Notebook on a minibinder for a PIN-like protein from Bacteroidota

The target is a DUF5615 family PIN-like protein from Bacteroidota; the chain used here may be one domain of it. PIN-like folds are best known from nucleases. The site has a helical part, with L56, G59, D60, A63 and A64, and a strand part, with I74, L105, I106, S107, R114, V115 and R116. Loops add R66, R76, M120 and H121. It is therefore a mix of greasy patches and positive charge, with D60 as the one acid.

Target sequence: MKVVVDMCQSPLIADGLRTAGHDATHWPIIGPSNALDEEIARWAVEHDAVVPTHDLDFGDLLAASRAKGPSVIIVREEDTMPERVPGPVLQVLAQFNADLATGSLISMTSQSARVRKLPMH

The binder is a 70-residue minibinder. Its first and third helices supply the positions discussed below.

Starting binder sequence: NPELIEELRIFAIKAFSKLFDKYGDEFSMDELIDLVYEEVQSEPEFKGFTKEEIKEYFGEDFKDFWDFFN

This is the structural model for those sequences.
């Protein structure tokens, strides 16, 4: 699956996803390190890429814009060590592949995952 | 003015998200909405909107966000 990892996250996350066979790219390879979330989101829609993140910034963008994409994975776990973060993202990519392909927001904690088909509301 | 209401919605949803991220473990949804209202009142272009209007126009947006992420 095509994945874009924003500049605020470690490139090791993109590396881990690539090692598992996904087309994952760290955003600074694509565009400027000071890009707005809207720019990253537009690129992701244009390239059918999924956006994994640790915070709500892309979630609030989807909610505010009522957009049908990109698909976003929000990892709400306490352990954000870069070598451990690819695991939960890989689990979501495997389990929710069809939902991610059709525009979904996924929130994952250590205990559960929640899925919402886009657009929100 | 539909354009102004949509600008307010974007502002209010983004404000709610930031407040939820920072205070979501400490405050109720209604308390976060109260804080969003204070931020709306601090903006000259939005100052004329009441808390009741904010809740009427965007309450479902806030609840949808809250229910999904909480």
């Amino acid at each position: 699956m095509k994945v874009v990892v924003d500049m605020c996250q470690s490139p090791l996350i993109a590396d881990g996803l690539r090692t598992a066979g996904h087309d994952a790219t760290h955003w600074p390879i694509i565009g400027p390190s000071n890009a707005l979330d809207e720019e990253i989101a537009r690129w992701a829609v244009e390239h059918d890429a999924v956006v994994p993140t640790h915070d709500l910034d892309f979630g609030d963008l989807l909610a505010a814009s009522r957009a049908k994409g990109p698909s976003v994975i929000i990892v709400r776990e306490e352990d954000t060590m870069p070598e451990r973060v690819p695991g939960p993202v890989l689990q979501v990519l495997a389990q929710f592949n069809a939902d991610l392909a059709t525009g979904s927001l996924i929130s994952m904690t250590s205990q559960s995952a929640r899925v919402r088909k886009l657009p929100m509301h | 003015n539909p354009e102004l209401i949509e600008e307010l919605r974007i502002f209010a949803i983004k404000a709610f998200s930031k407040l939820f991220d920072k205070y979501g473990d400490e405050f109720s949804m209604d308390e976060l909405i109260d804080l969003v209202y204070e931020e709306v009142q601090s903006e000259p272009e939005f100052k004329g909107f009441t808390k009741e209007e904010i809740k009427e126009y965007f309450g479902e947006d806030f609840k949808d966000f809250w229910d999904f992420f909480n």

Structures and outcomes alike are computed, not measured: each verdict on binding is a prediction resting on a modelled interface. Changes are made to the parent sequence, which is replaced only when a mutant is predicted to do better.

The first mutant is F68T, near the end of the binder's helix 3. The starting model is too uncertain to say what F68 touches. The binder is altered by F68T, and its predicted grip on the target stays about as it was. The parent sequence is kept. T68 cannot be placed reliably either, so the contacts offer no explanation.

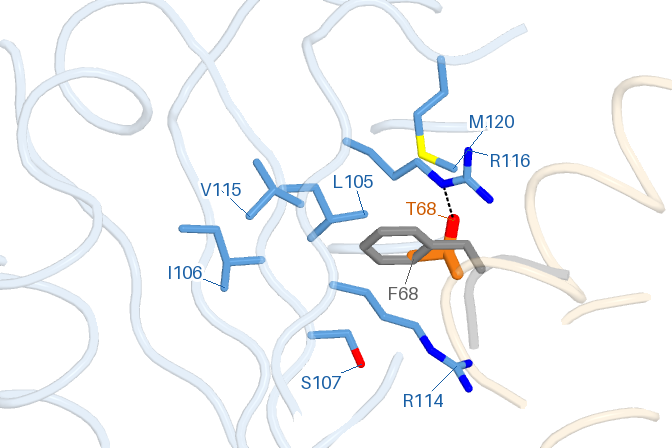
Close-up of F68T, with the old side chain gray, the new one orange and the target's L105, I106, S107, R114, V115, R116 and M120 blue. Throughout, dashed lines are the polar contacts of just the one model drawn; the text counts only contacts that most of the models share.

Next comes F69Y, one position along the same helix. F69 also has no dependable contacts in the starting model. F69Y seems to enhance predicted affinity, and the mutant becomes the parent sequence. Y69 now lies against the target's L56, I74 and S107, and its backbone hydrogen-bonds to R76. Tyrosine adds a polar hydroxyl to the ring, which may suit a pocket edged by both greasy and polar residues.

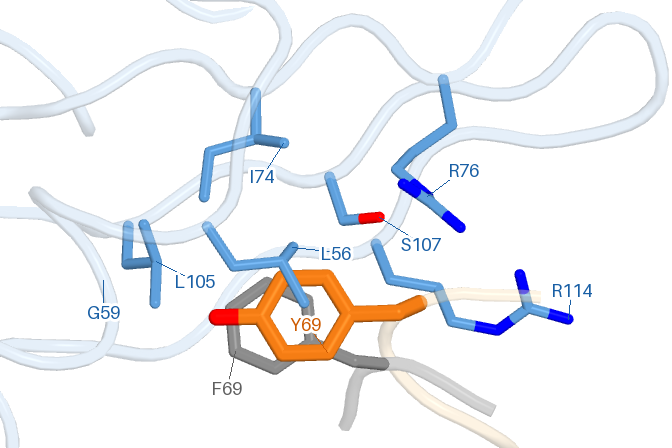
Close-up of F69Y beside the target's L56, G59, I74, R76, L105, S107 and R114.

The S17F/F68N mutant alters helix 1 and helix 3 together. S17 hydrogen-bonds to the target's D60. F68 now has a clear place, against L105, I106, S107, R114, V115 and R116, with a backbone hydrogen bond to S107. The S17F/F68N variant's affinity is estimated to be far lower than that of the parent sequence, which stays. Neither new residue has a reliable position. Polar asparagine is probably a poor replacement for phenylalanine among L105, I106 and V115, but the pair cannot be separated.

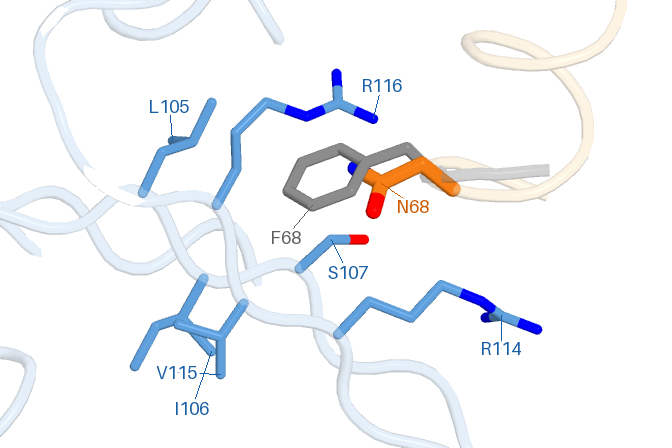
Close-up of F68N, laid onto the earlier design's pose, with the target's L105, I106, S107, R114, V115 and R116.

D64Y is a change in helix 3, where D64 forms a salt bridge with the target's R116. In this model, D64Y appears to leave the binder far worse at binding the target, and the parent sequence is unchanged. No trustworthy contacts remain for Y64. Tyrosine lacks the negative charge that answers R116, which is the likely reason.

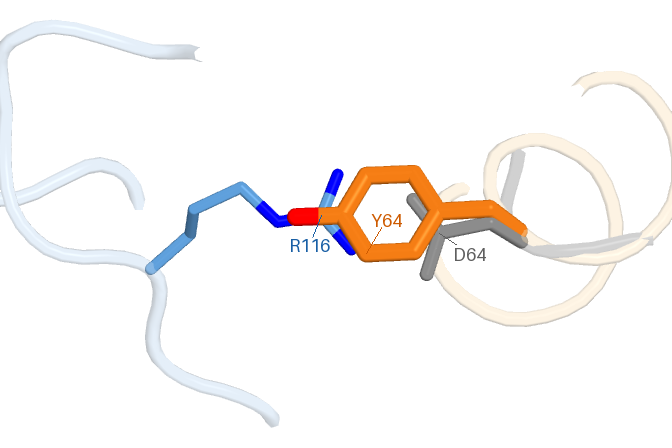
Close-up of D64Y, laid onto the earlier design's pose, with the target's R116.

L19A trims a side chain in helix 1 that has no steady contact with the target. Upon L19A, the complex is predicted to form more readily, and this mutant becomes the parent sequence. A19 does not touch the target either. Elsewhere, the binder's R9 gains side-chain hydrogen bonds to the backbone of A63 and A64 and lies along R66, while F20 and F65 let go of L56. The gain may come through R9, though the contacts do not show how position 19 brings that about.

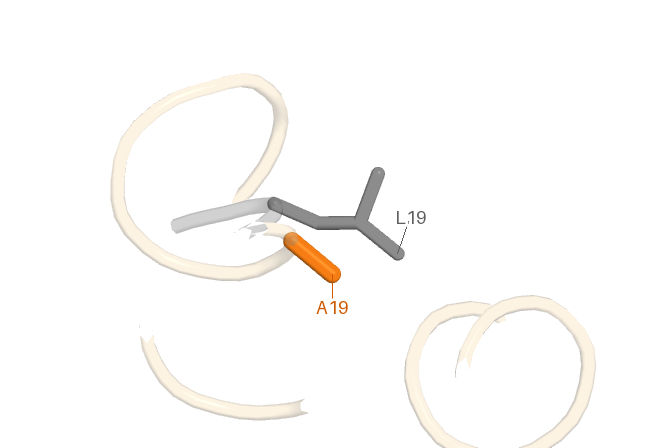
Close-up of L19A, where no target residue is close enough to be drawn.

The S17W/N70Y mutant pairs helix 1 with the binder's last residue. S17 hydrogen-bonds to D60, and the backbone of N70 hydrogen-bonds to R114. Per the model, S17W/N70Y probably impairs recognition of the target severely, and the parent sequence is retained. Neither W17 nor Y70 can be placed with confidence. Tryptophan is far bulkier than serine and may not fit beside D60, but the two changes came together.

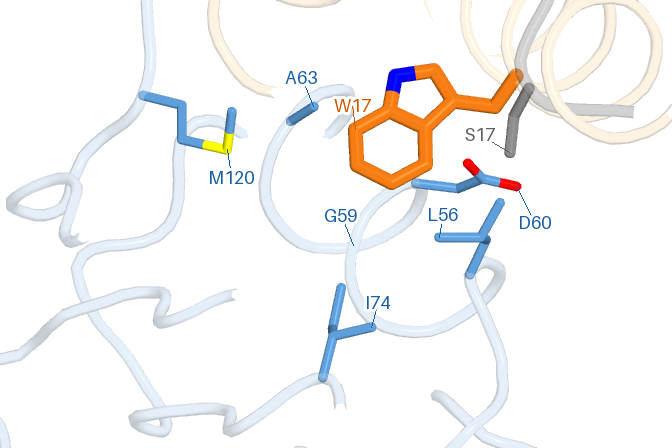
Close-up of S17W with the target's L56, G59, D60, A63, I74 and M120.

Y69F takes position 69 back to phenylalanine. Y69 touches L56, I74, R76 and S107, and its backbone hydrogen-bonds to R76. The binder is altered by Y69F, and its predicted grip on the target is greatly loosened. The parent sequence keeps Y69. F69 has no reliable contacts. The two side chains differ only by a hydroxyl, so that polar group probably matters here.

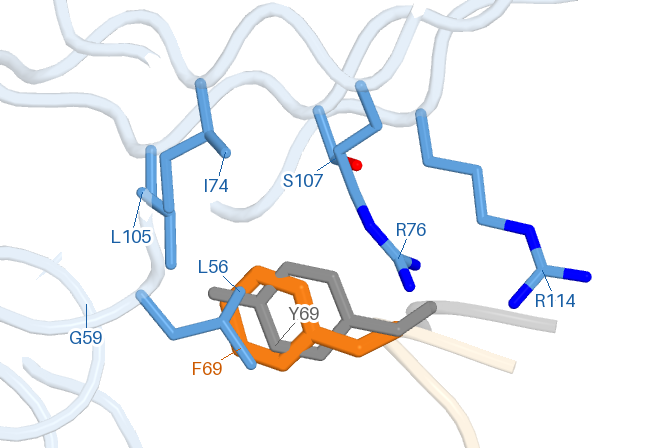
Close-up of Y69F with the target's L56, G59, I74, R76, L105, S107 and R114.

I13V is a small trim in helix 1, where I13 rests against the target's A63. I13V seems to diminish predicted affinity, by a plain margin, and the parent sequence stands. V13 has no steady contact with the target. The binder's K14 also loses a salt bridge with D57, and F68 loses I106. Valine is a little smaller than isoleucine and probably fails to fill the space by A63.

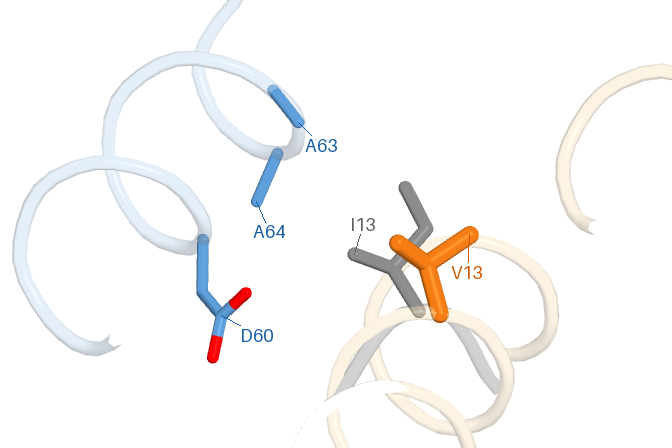
Close-up of I13V with the target's D60, A63 and A64.

D61V/F68L changes two positions in helix 3. D61 has only marginal contact with the target's H121. F68 covers L105, I106, S107, R114, V115 and R116, and its backbone hydrogen-bonds to R114. The D61V/F68L variant's affinity is estimated to be far higher than that of the parent sequence, and it becomes the new parent. V61 rests on H121, while L68 keeps every side-chain neighbor except R116. R9 adds a hydrogen bond to the backbone of H121, I13 reaches D60 and S17 reaches L56; K14 loses D57. Greasy valine may suit H121 better than a charged acid, but the pair leaves the credit shared.

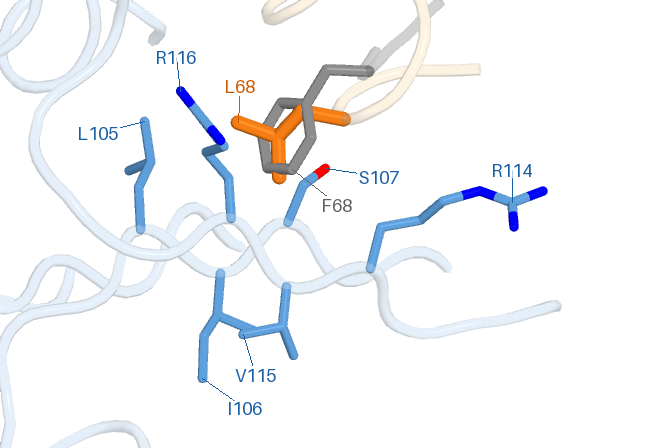
Close-up of F68L with the target's L105, I106, S107, R114, V115 and R116.

E6Q/V61F joins a change in helix 1 to one in helix 3. E6 forms a salt bridge with the target's R66, and V61 rests on H121. In this model, E6Q/V61F appears to leave the binder far worse at binding the target, so the parent sequence remains. Neither new side chain settles into a dependable place. Glutamine is uncharged and cannot pair with R66 as glutamate does, which may contribute, though F61 may share the blame.

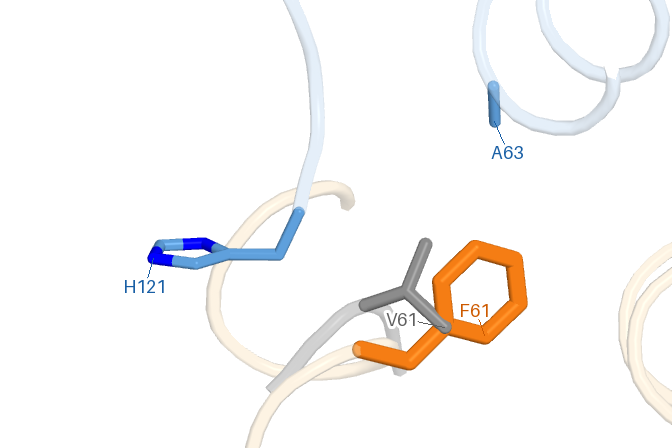
Close-up of V61F, laid onto the earlier design's pose, with the target's A63 and H121.

L68F restores the ring at position 68 while V61 stays. L68 lies against L105, I106, S107, R114 and V115. Upon L68F, the complex is predicted to form far less readily, and the parent sequence holds on to L68. F68 keeps those neighbors, adds R116 and regains a backbone hydrogen bond to R114; F20 and F65 reach L56. Against that, S17 loses L56, and E60 and V61 both lose H121. These exchanges do not clearly explain so large a drop.

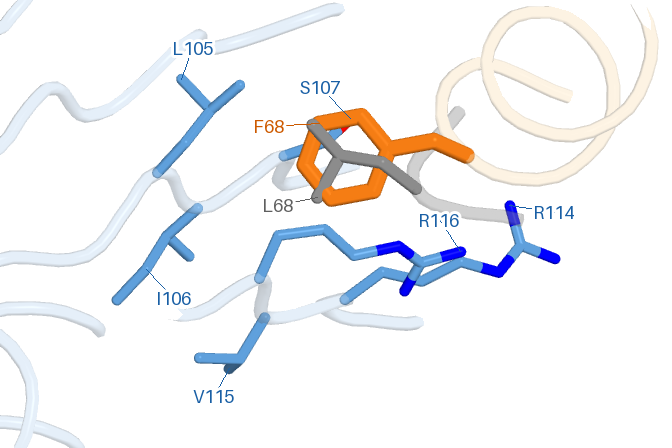
Close-up of L68F with the target's L105, I106, S107, R114, V115 and R116.

L68Y tests the other common ring at the same place, against the same five target residues. Per the model, L68Y probably impairs recognition of the target, and by a wide margin; the parent sequence is kept. Y68 has no reliable contacts. Since phenylalanine fares badly here too, the bulk of a ring is a likelier problem than the hydroxyl alone.

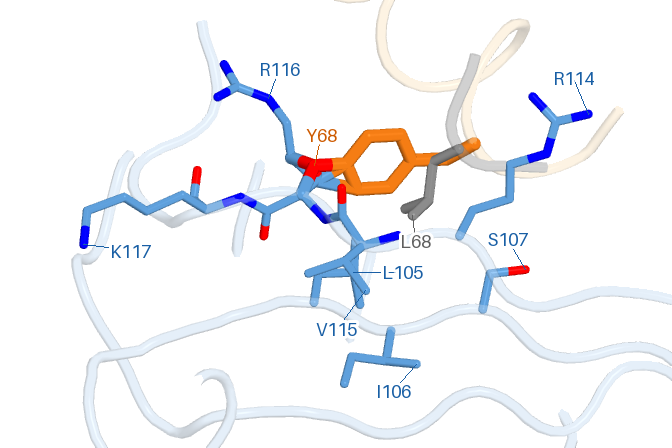
Close-up of L68Y with the target's L105, I106, S107, R114, V115, R116 and K117.

E6P/I13L makes two changes in helix 1. E6 pairs with R66, and I13 touches D60 and A63. The binder is altered by E6P/I13L, and its predicted grip on the target is greatly loosened. The parent sequence does not change. P6 has no steady contact, L13 touches A63 and A64 but not D60, and I10 loses A64. Proline carries no charge for R66 and often disturbs helices, so it is a plausible culprit, but I13L is not tested alone.

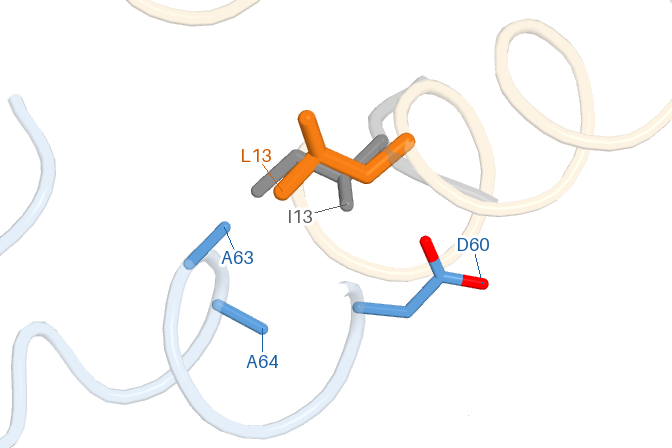
Close-up of I13L with the target's D60, A63 and A64.

V61Y places a ring at position 61, where V61 rests on H121. V61Y seems to leave predicted affinity about intact, and V61 stays in the parent sequence. Y61 turns to A63 instead. The backbones of D67 and L68 gain hydrogen bonds to R114 and S107, while R9 and E60 lose H121 and S17 loses L56. The gains and losses may roughly cancel.

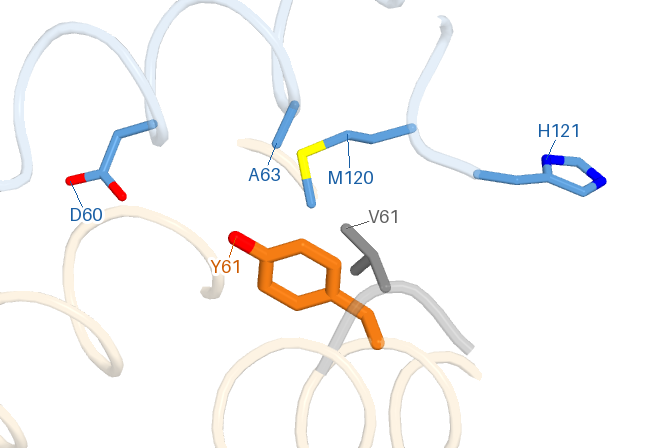
Close-up of V61Y with the target's D60, A63, M120 and H121.

R9W replaces a busy side chain in helix 1. R9 hydrogen-bonds to the backbone of A63, A64 and H121 and lies along R66, despite the like charge. The R9W variant's affinity is estimated to be far lower than that of the parent sequence, which keeps R9. W9 cannot be placed reliably. Tryptophan is unlikely to replace so many hydrogen bonds, and relief from the like charge evidently does not compensate in the model.

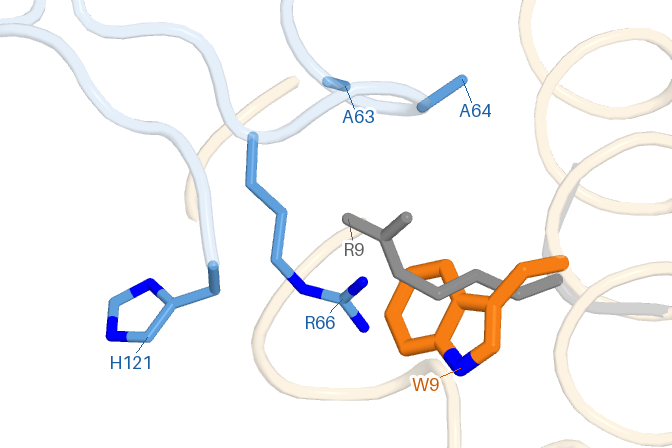
Close-up of R9W, laid onto the earlier design's pose, with the target's A63, A64, R66 and H121.

N70Y now stands alone at the binder's last residue, where the backbone of N70 hydrogen-bonds to R114. In this model, N70Y appears to leave the binder plainly worse at binding the target, and the parent sequence is retained. Y70 makes only a faint contact with R114. The weakened backbone bond is the probable reason.

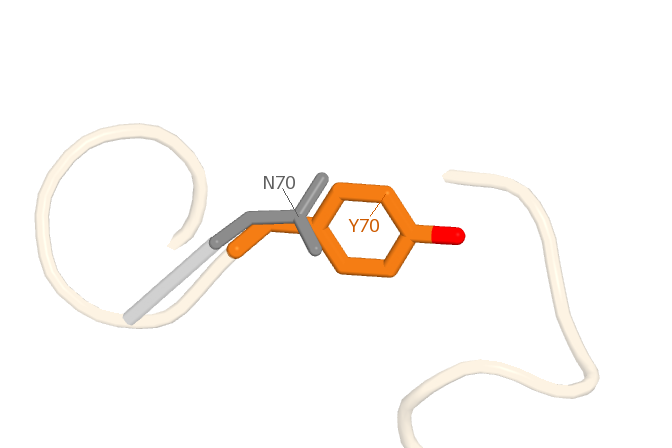
Close-up of N70Y, where no target residue is close enough to be drawn.

The best design overall is the D61V/F68L mutant, which also carries F69Y and L19A. It is predicted to bind far better than the starting binder.

Final binder sequence: NPELIEELRIFAIKAFSKAFDKYGDEFSMDELIDLVYEEVQSEPEFKGFTKEEIKEYFGEVFKDFWDLYN

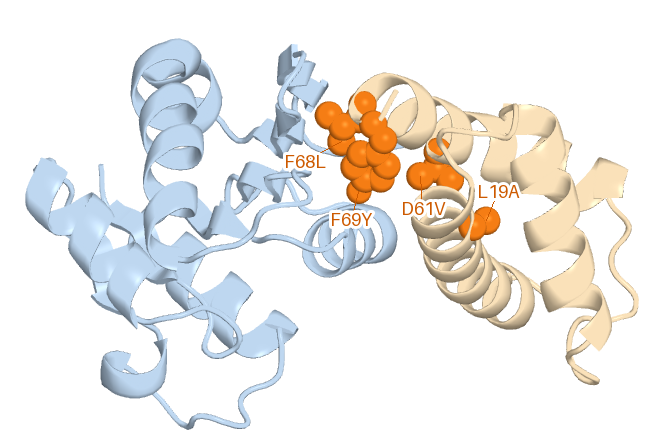
The whole final complex, with the target pale blue, the binder pale orange and the side chains that differ from the start shown as orange spheres.

For this target, the predictions favor a binder that meets the strand surface with the end of helix 3 and the helical part with helix 1. Position 69 wants tyrosine; phenylalanine falls short both times the two are compared. Position 68 wants leucine once V61 is present, and rings there are best avoided. Position 64 wants an acid for R116, and position 9 an arginine for the backbone of A63, A64 and H121. Position 13 favors isoleucine over valine, with leucine unresolved, and N70 is better left alone. At position 61, valine and tyrosine are about equal, while phenylalanine is seen only beside E6Q. Keeping glutamate at position 6 for R66 and a small serine at position 17 by D60 looks prudent, though changes at both were tried only in pairs. Position 19 shows that a residue away from the target can still matter: alanine is favored over leucine there, for reasons the contacts leave open.